User: The target is DUF7417 domain-containing protein.

Target sequence: MTDSIEADEAPPKRHMTTLEACLICEGEKEADEATVLEAWAYLIRTGVVWSLQGFYGRTAADLIEGGTISRDGKVLV

Starting nanobody, numbered sequentially: QVQLQESGGGSVQAGGSLKLSCAASGRTSRINVMGWFRQAPGQDREFVATILRDGDTYYADSVKGRFTISRDNAKNTGYLQMNSLKPEDTAVYYCAASISGPSRRSEFWLYWGQGTQVTVSS

In silico complex, binder last:
Amino acid sequence: MTDSIEADEAPPKRHMTTLEACLICEGEKEADEATVLEAWAYLIRTGVVWSLQGFYGRTAADLIEGGTISRDGKVLV
Amino acid sequence: QVQLQESGGGSVQAGGSLKLSCAASGRTSRINVMGWFRQAPGQDREFVATILRDGDTYYADSVKGRFTISRDNAKNTGYLQMNSLKPEDTAVYYCAASISGPSRRSEFWLYWGQGTQVTVSS
Repeated sequence: MTDSIEADEAPPKRHMTTLEACLICEGEKEADEATVLEAWAYLIRTGVVWSLQGFYGRTAADLIEGGTISRDGKVLV
Repeated sequence: QVQLQESGGGSVQAGGSLKLSCAASGRTSRINVMGWFRQAPGQDREFVATILRDGDTYYADSVKGRFTISRDNAKNTGYLQMNSLKPEDTAVYYCAASISGPSRRSEFWLYWGQGTQVTVSS
């Protein structure tokens, strides 16, 4: 069953791919603030963020420490 | 709710120097990159320089060797030291910041200041 993501609609936050999240977090894909935060939250929730280059881990730690995203990957504000 | 405010713009003769400041306030813990863009009349915003929280820096070719970007993470403030200024550096300079990694494309930056004028006369 193909639930295609329509080309002109943003995906729901639960359907973000690891590749898409990485592009957004690296500043290589345009996204609004909510979507950028969701990309970081996705990488934190999946644990992928800790196995990527150090930029990812440092940024994720700052977002968690600053209260923006929880350790389990929920956007708090 | 990240706010950016530039300061330090002004007029200077060619060959002179200026130092711009960008004070961030609000939810500054989410800022990963800070940067500067500039816009001359009738042109698009042009990438100038960026600095990551870890201190890595990137510059446009047109300013390499003349401009130095820095940041003071304790003060949530970024700086752009501009030396050997030329008339073609005349522009409104905008501070920018984002949660994402650095980009030379202005549309990929989330937070923007209102700009400060830099005028370099011959």

All structures here are computed rather than measured, as is every verdict on whether a mutation helps, hurts or preserves binding.

What happens with N32V and S100I in the nanobody?

Model: The modelled interaction gets weaker. In the parent, N32 in CDR1 rests on the target's F55 and T59 and hydrogen-bonds to T59, while S100 in CDR3 lies against target C25 and bonds to the I24 backbone. Neither new side chain can hydrogen-bond, which may matter, but the variant has no reliable pose to check.

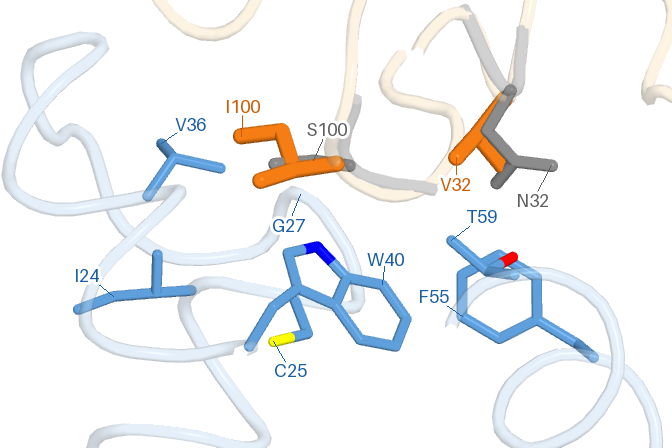
S100I and N32V overlaid on the parent's pose near target I24, C25, F55 and T59, with old side chains gray, new ones orange and target residues blue. Each close-up shows one of several predicted models, with close polar atoms joined by dashes; the text counts only contacts that most of the models share.

User: What about R27A, R53L and Y111L?

Model: This variant's predicted interaction is weaker. The parent's R27 touches target V77, R53 in CDR2 forms a salt bridge with target D62, and Y111 in CDR3 hydrogen-bonds to target E33. The replacements remove the charges and the hydroxyl. With no dependable pose, the costliest loss is unclear.

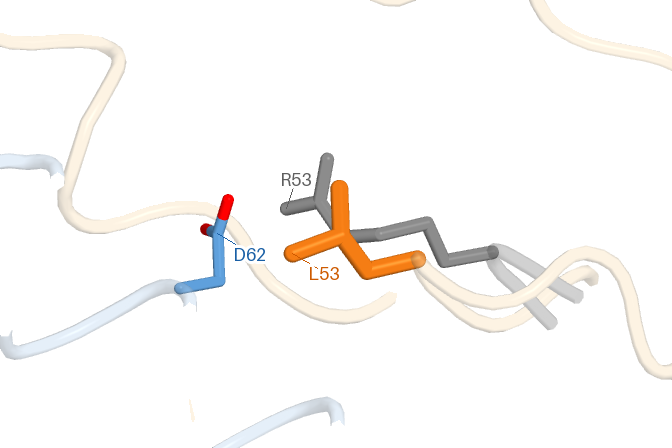
R53L beside target D62.

User: How do S100N and L110A fare?

Model: They weaken the modelled interaction, and the placement becomes uncertain. L110 in CDR3 normally leans on the target's helical E33 and V36, which alanine may be too short to reach. Asparagine keeps position 100 polar but needs more room than serine beside target C25.

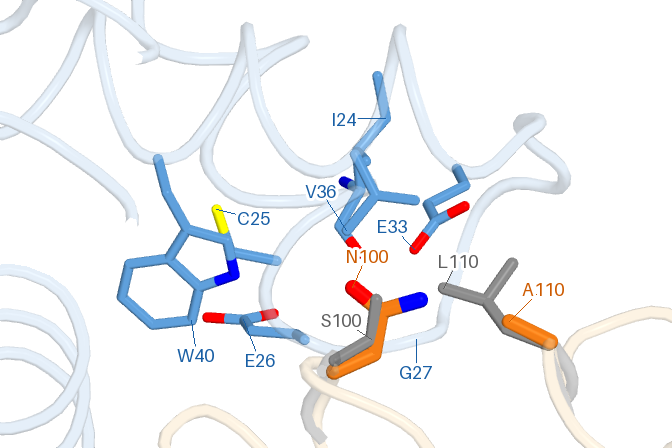
S100N and L110A superimposed on the parent's pose, near target I24, C25, E33 and V36.

User: And G101A with F108H?

Model: The computed interaction weakens, with no trustworthy pose. In the parent's CDR3, G101 makes a backbone-to-backbone hydrogen bond with target C25, and F108 covers the target loop from G27 to E30. Alanine restricts the backbone, while histidine is smaller and more polar than phenylalanine. Either could be responsible.

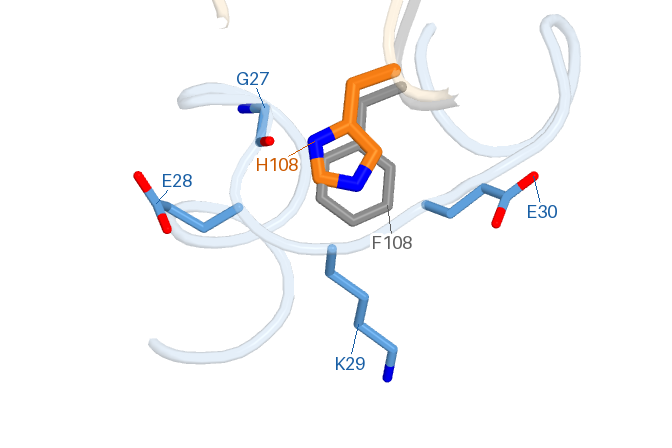
F108H at target G27, E28, K29 and E30.

User: What do N32R and Y111R do?

Model: The interaction comes out weaker in the model. Arginine might seem suited to an acidic target, but these long side chains replace residues already hydrogen-bonded to target T59 and E33. No convincing pose emerges to show a compensating salt bridge.

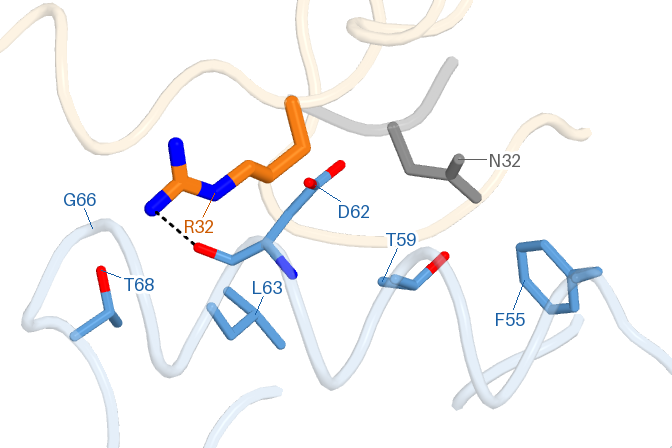
N32R near target F55, T59 and D62.

User: What follows from D54H, L110Y and Y111F?

Model: A weaker modelled interaction, without a settled pose. Histidine removes the negative charge that D54 in CDR2 pairs with target R58. Tyrosine adds bulk where L110 meets target V36, and phenylalanine lacks the hydroxyl that Y111 can offer target E33. Their effects cannot be separated.

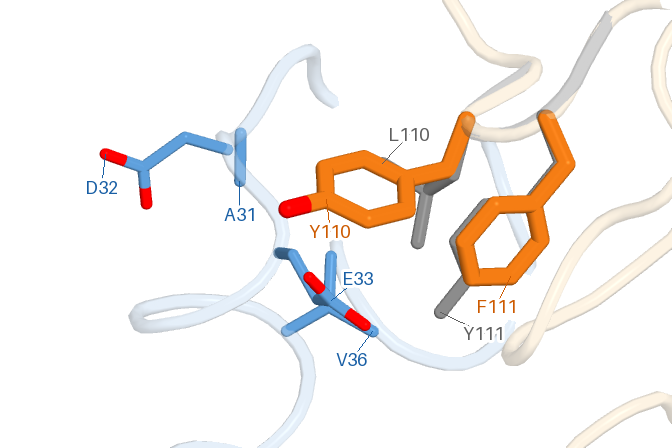
L110Y and Y111F laid over the parent's pose, by target D32, E33 and V36.

User: Suppose the mutations are S29Y and S100D.

Model: The predicted interaction gets weaker, so the starting nanobody remains the parent. Its S29 in CDR1 only grazes target D62, G66 and T68, and tyrosine is much larger. Aspartate at 100 would bring negative charge near target E26. Crowding and repulsion are both plausible, though the variant's position is unresolved.

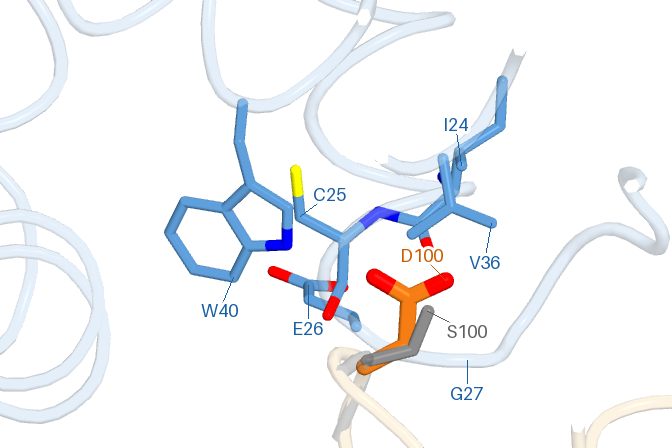
S100D overlaid on the parent's pose beside target I24, C25 and E26.

User: What about R30N and F108M?

Model: The modelled interaction gets stronger, and this variant becomes the parent. Position 30 in CDR1 trades a salt bridge with target E33 for a hydrogen bond to target T68, so that bridge is dispensable. M108 covers the same target stretch as phenylalanine, G27 to E30, and its flexibility may suit that loop. Neither mutation can take sole credit.

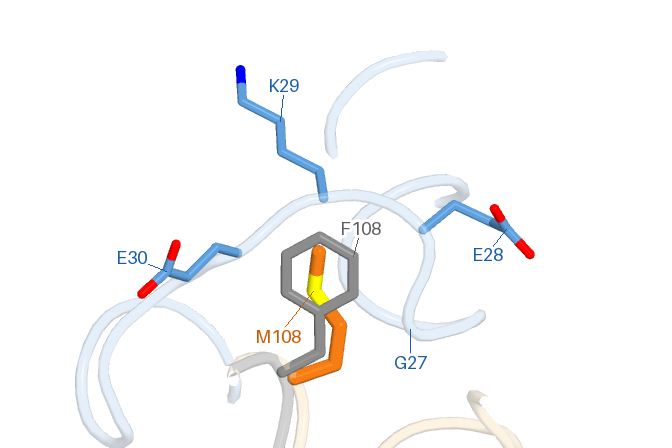
F108M against the target loop from G27 to E30.

User: How does the parent take S29N and G101P?

Model: Its computed interaction weakens. N29 bonds to the target's D62 backbone and touches G66. P101 meets target E26 and F55, but proline has no amide hydrogen, and the backbone bond to target C25 disappears. The binder's S100 also loses target I24 and C25, and its D54 loses the bridge to target R58. These losses may outweigh the gains.

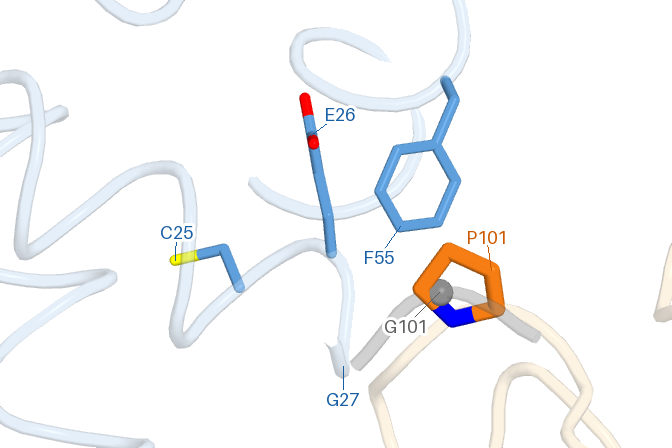
G101P among target C25, E26, G27 and F55.

User: And R27Q, S29K and I99Y?

Model: The modelled interaction becomes far weaker, with no credible pose. The parent's I99 in CDR3 nestles among target V36, L37, W40 and L63, a hydrophobic patch formed by helices, where tyrosine may be too bulky. However, the variant also replaces the arginine touching target V77 and adds a charge at 29, so I99Y is only a suspect.

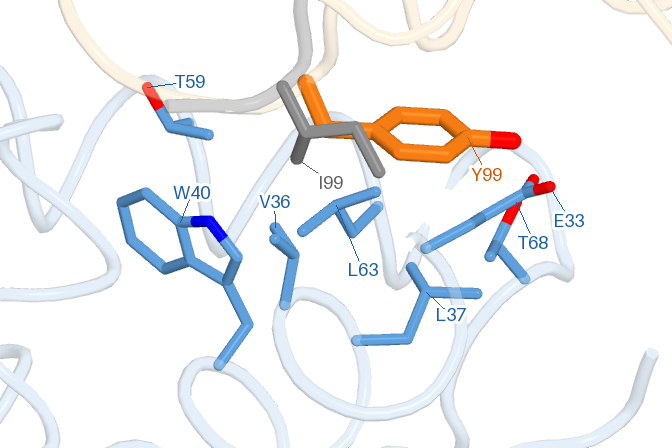
I99Y surrounded by target V36, L37, W40 and L63.

User: What happens with S29N and S103P?

Model: Together they give a weaker predicted interaction. N29 settles against target G66, and P103 in CDR3 presses on target G27, which serine only brushed. The binder's R104 gains a salt bridge with target E28, but its E107 leaves target E30 and its M108 leaves G27. Proline may be reshaping CDR3 at the expense of existing packing.

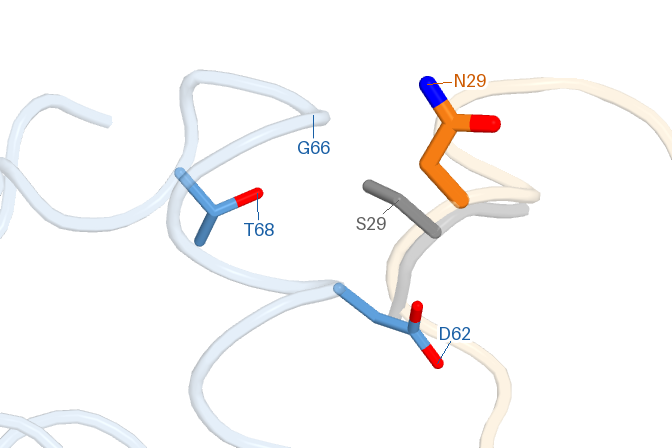
S29N near target D62, G66 and T68.

User: What about N30L, S106A and M108F?

Model: In the model, the interaction gets weaker. L30 touches target T68 but cannot keep asparagine's hydrogen bond. F108 holds target E28 through E30 without G27, although the binder's L110 picks up target D32. Position 106 in CDR3 has no lasting contact either way, which points tentatively to the other mutations.

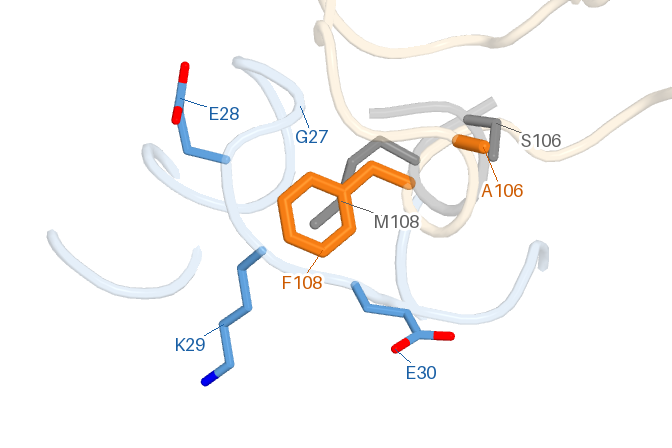
M108F and S106A with target G27, E28, K29 and E30.

User: How do N30G, G101Y and M108N compare?

Model: They weaken the computed interaction. The binder's G30 gives up the bond to target T68, and N108 exchanges broad loop packing for a hydrogen bond to the target's G27 backbone. Y101 keeps the backbone bond to target C25 and adds E26 and F55. I99 gains a backbone hydrogen bond to target W40 but loses L63. The new contacts apparently do not repay the lost ones.

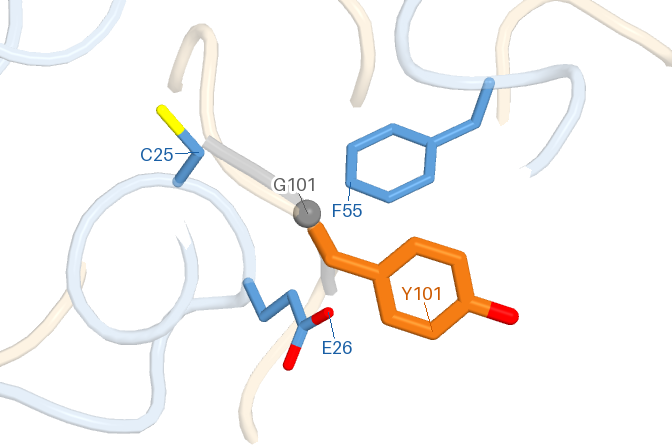
G101Y beside target C25, E26 and F55.

User: What is the result of S29H and N32S?

Model: A stronger modelled interaction, and both carry forward into the parent. H29 rests on target G66, which serine hardly reached; glycine's lack of a side chain may leave room for the ring. S32 only skims target F55 and T59, as N32 does in the outgoing parent. The binder's I99 gains a backbone bond to target W40, while its S100 loses the bond to target I24. These exchanges do not clearly explain the gain.

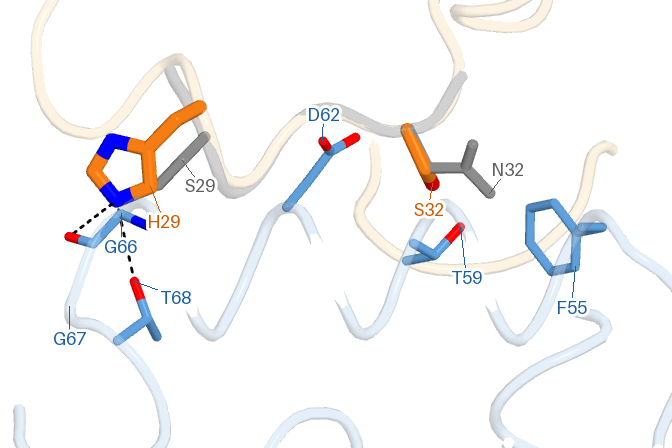
S29H and N32S near target F55, T59, D62 and G66.

User: And S100G, G101P and S106E?

Model: The predicted interaction strengthens, making this variant the parent. P101 trades the backbone bond to target C25 for packing on E26, G27 and F55. G100 touches the target only lightly, and E106 makes no steady contact. The binder's S32 and L52 now lean on target F55 and its H29 reaches target E65, though I99 loses its bond to target W40.

G101P also appears in an earlier variant with a weaker predicted interaction. Perhaps a flexible glycine next door helps accommodate the rigid ring, but other positions differ too.

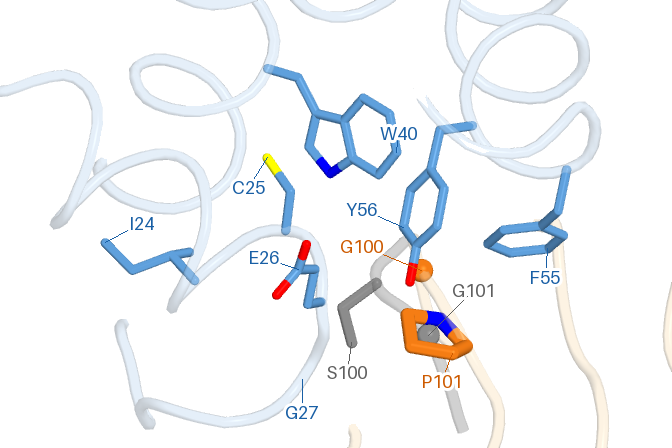
G101P and S100G near target C25, E26, G27, W40 and F55.

User: What do S32N and M108Y do?

Model: They make the modelled interaction much weaker. N32 barely reaches target F55 and T59, where serine sits snugly. Y108 covers the target loop from G27 to E30 and bonds to the G27 backbone, yet the binder's I99 loses target V36. The larger side chains may shift the nanobody on the hydrophobic patch, a cost that an extra hydrogen bond need not offset.

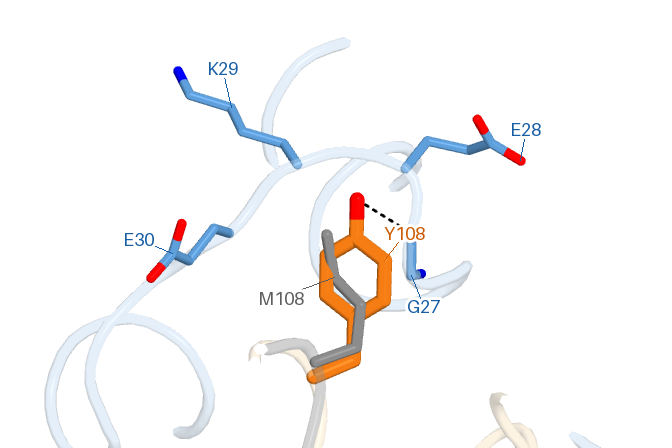
M108Y along target G27, E28, K29 and E30.

User: What about N30L with P101D?

Model: The computed interaction weakens sharply. The parent's N30 touches target L63 and hydrogen-bonds to T68, whereas leucine merely rests on T68. D101 keeps target F55 but loses E26 and G27, possibly through repulsion by E26. The binder's H29 gains a bond to target T68 but leaves E65, while its R27 and S32 lose target V77 and F55, respectively.

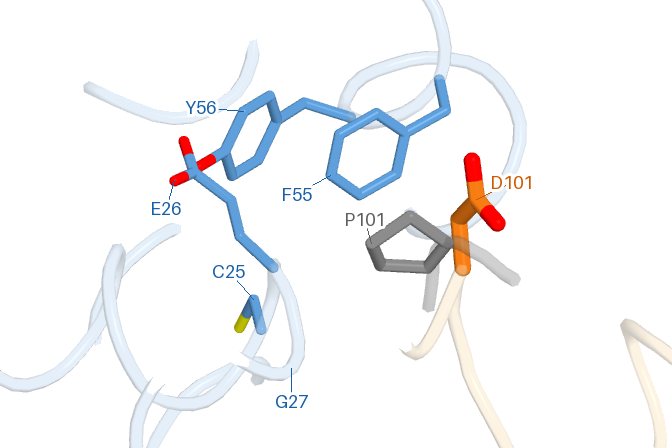
P101D near target E26, G27 and F55.

User: How do S32Q, I99S and Y111G fare?

Model: The modelled interaction is far weaker, and no reliable pose remains. Serine at 99 is too small and polar to replace isoleucine against target V36, L37, W40 and L63. Glycine at 111 removes the side chain bonded to target E33, and glutamine may crowd position 32 against target F55 and T59. Any of these could contribute.

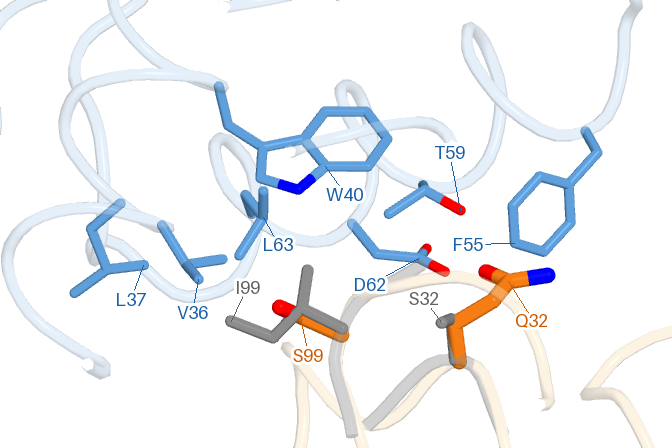
I99S and S32Q superimposed on the parent's pose, near target V36, L37, W40, F55, T59 and L63.

User: Which design is best overall?

Model: The parent carrying S29H, R30N, N32S, S100G, G101P, S106E and F108M. Its predicted interaction is far stronger than the starting nanobody's, and its interface is modelled with confidence.

Final sequence: QVQLQESGGGSVQAGGSLKLSCAASGRTHNISVMGWFRQAPGQDREFVATILRDGDTYYADSVKGRFTISRDNAKNTGYLQMNSLKPEDTAVYYCAASIGPPSRREEMWLYWGQGTQVTVSS

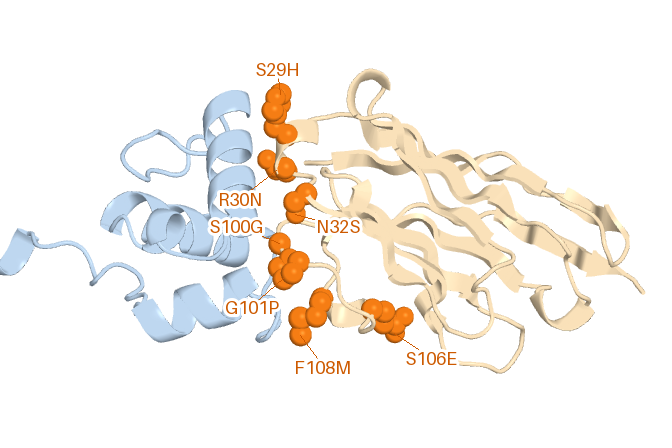
The whole final complex, with the target pale blue, the nanobody pale orange and side chains that differ from the start as orange spheres.

User: What does this target want from a binder?

Model: The predictions favor nonpolar packing from CDR3: isoleucine at 99 against the target's V36, L37, W40 and L63, leucine at 110 on its E33 and V36, and flexible methionine at 108 along its loop from G27 to E30. Proline at 101, preceded by glycine, joins a small serine at 32 and leucine at 52 around target F55.

They also favor well-placed polar groups: asparagine at 30 bonding to target T68, tyrosine at 111 bonding to target E33, and arginine at 53 pairing with target D62. Histidine at 29 rests on target E65 and G66, while the binder's R27 and E107 touch target V77 and E30, respectively.

The predictions argue against aspartate at 100 or 101, anything larger than serine at 32, replacing I99, and losing the hydrogen-bonding groups at 30 and 111. Because every variant combines mutations, these preferences are inferences about combinations, and each position's own contribution remains uncertain.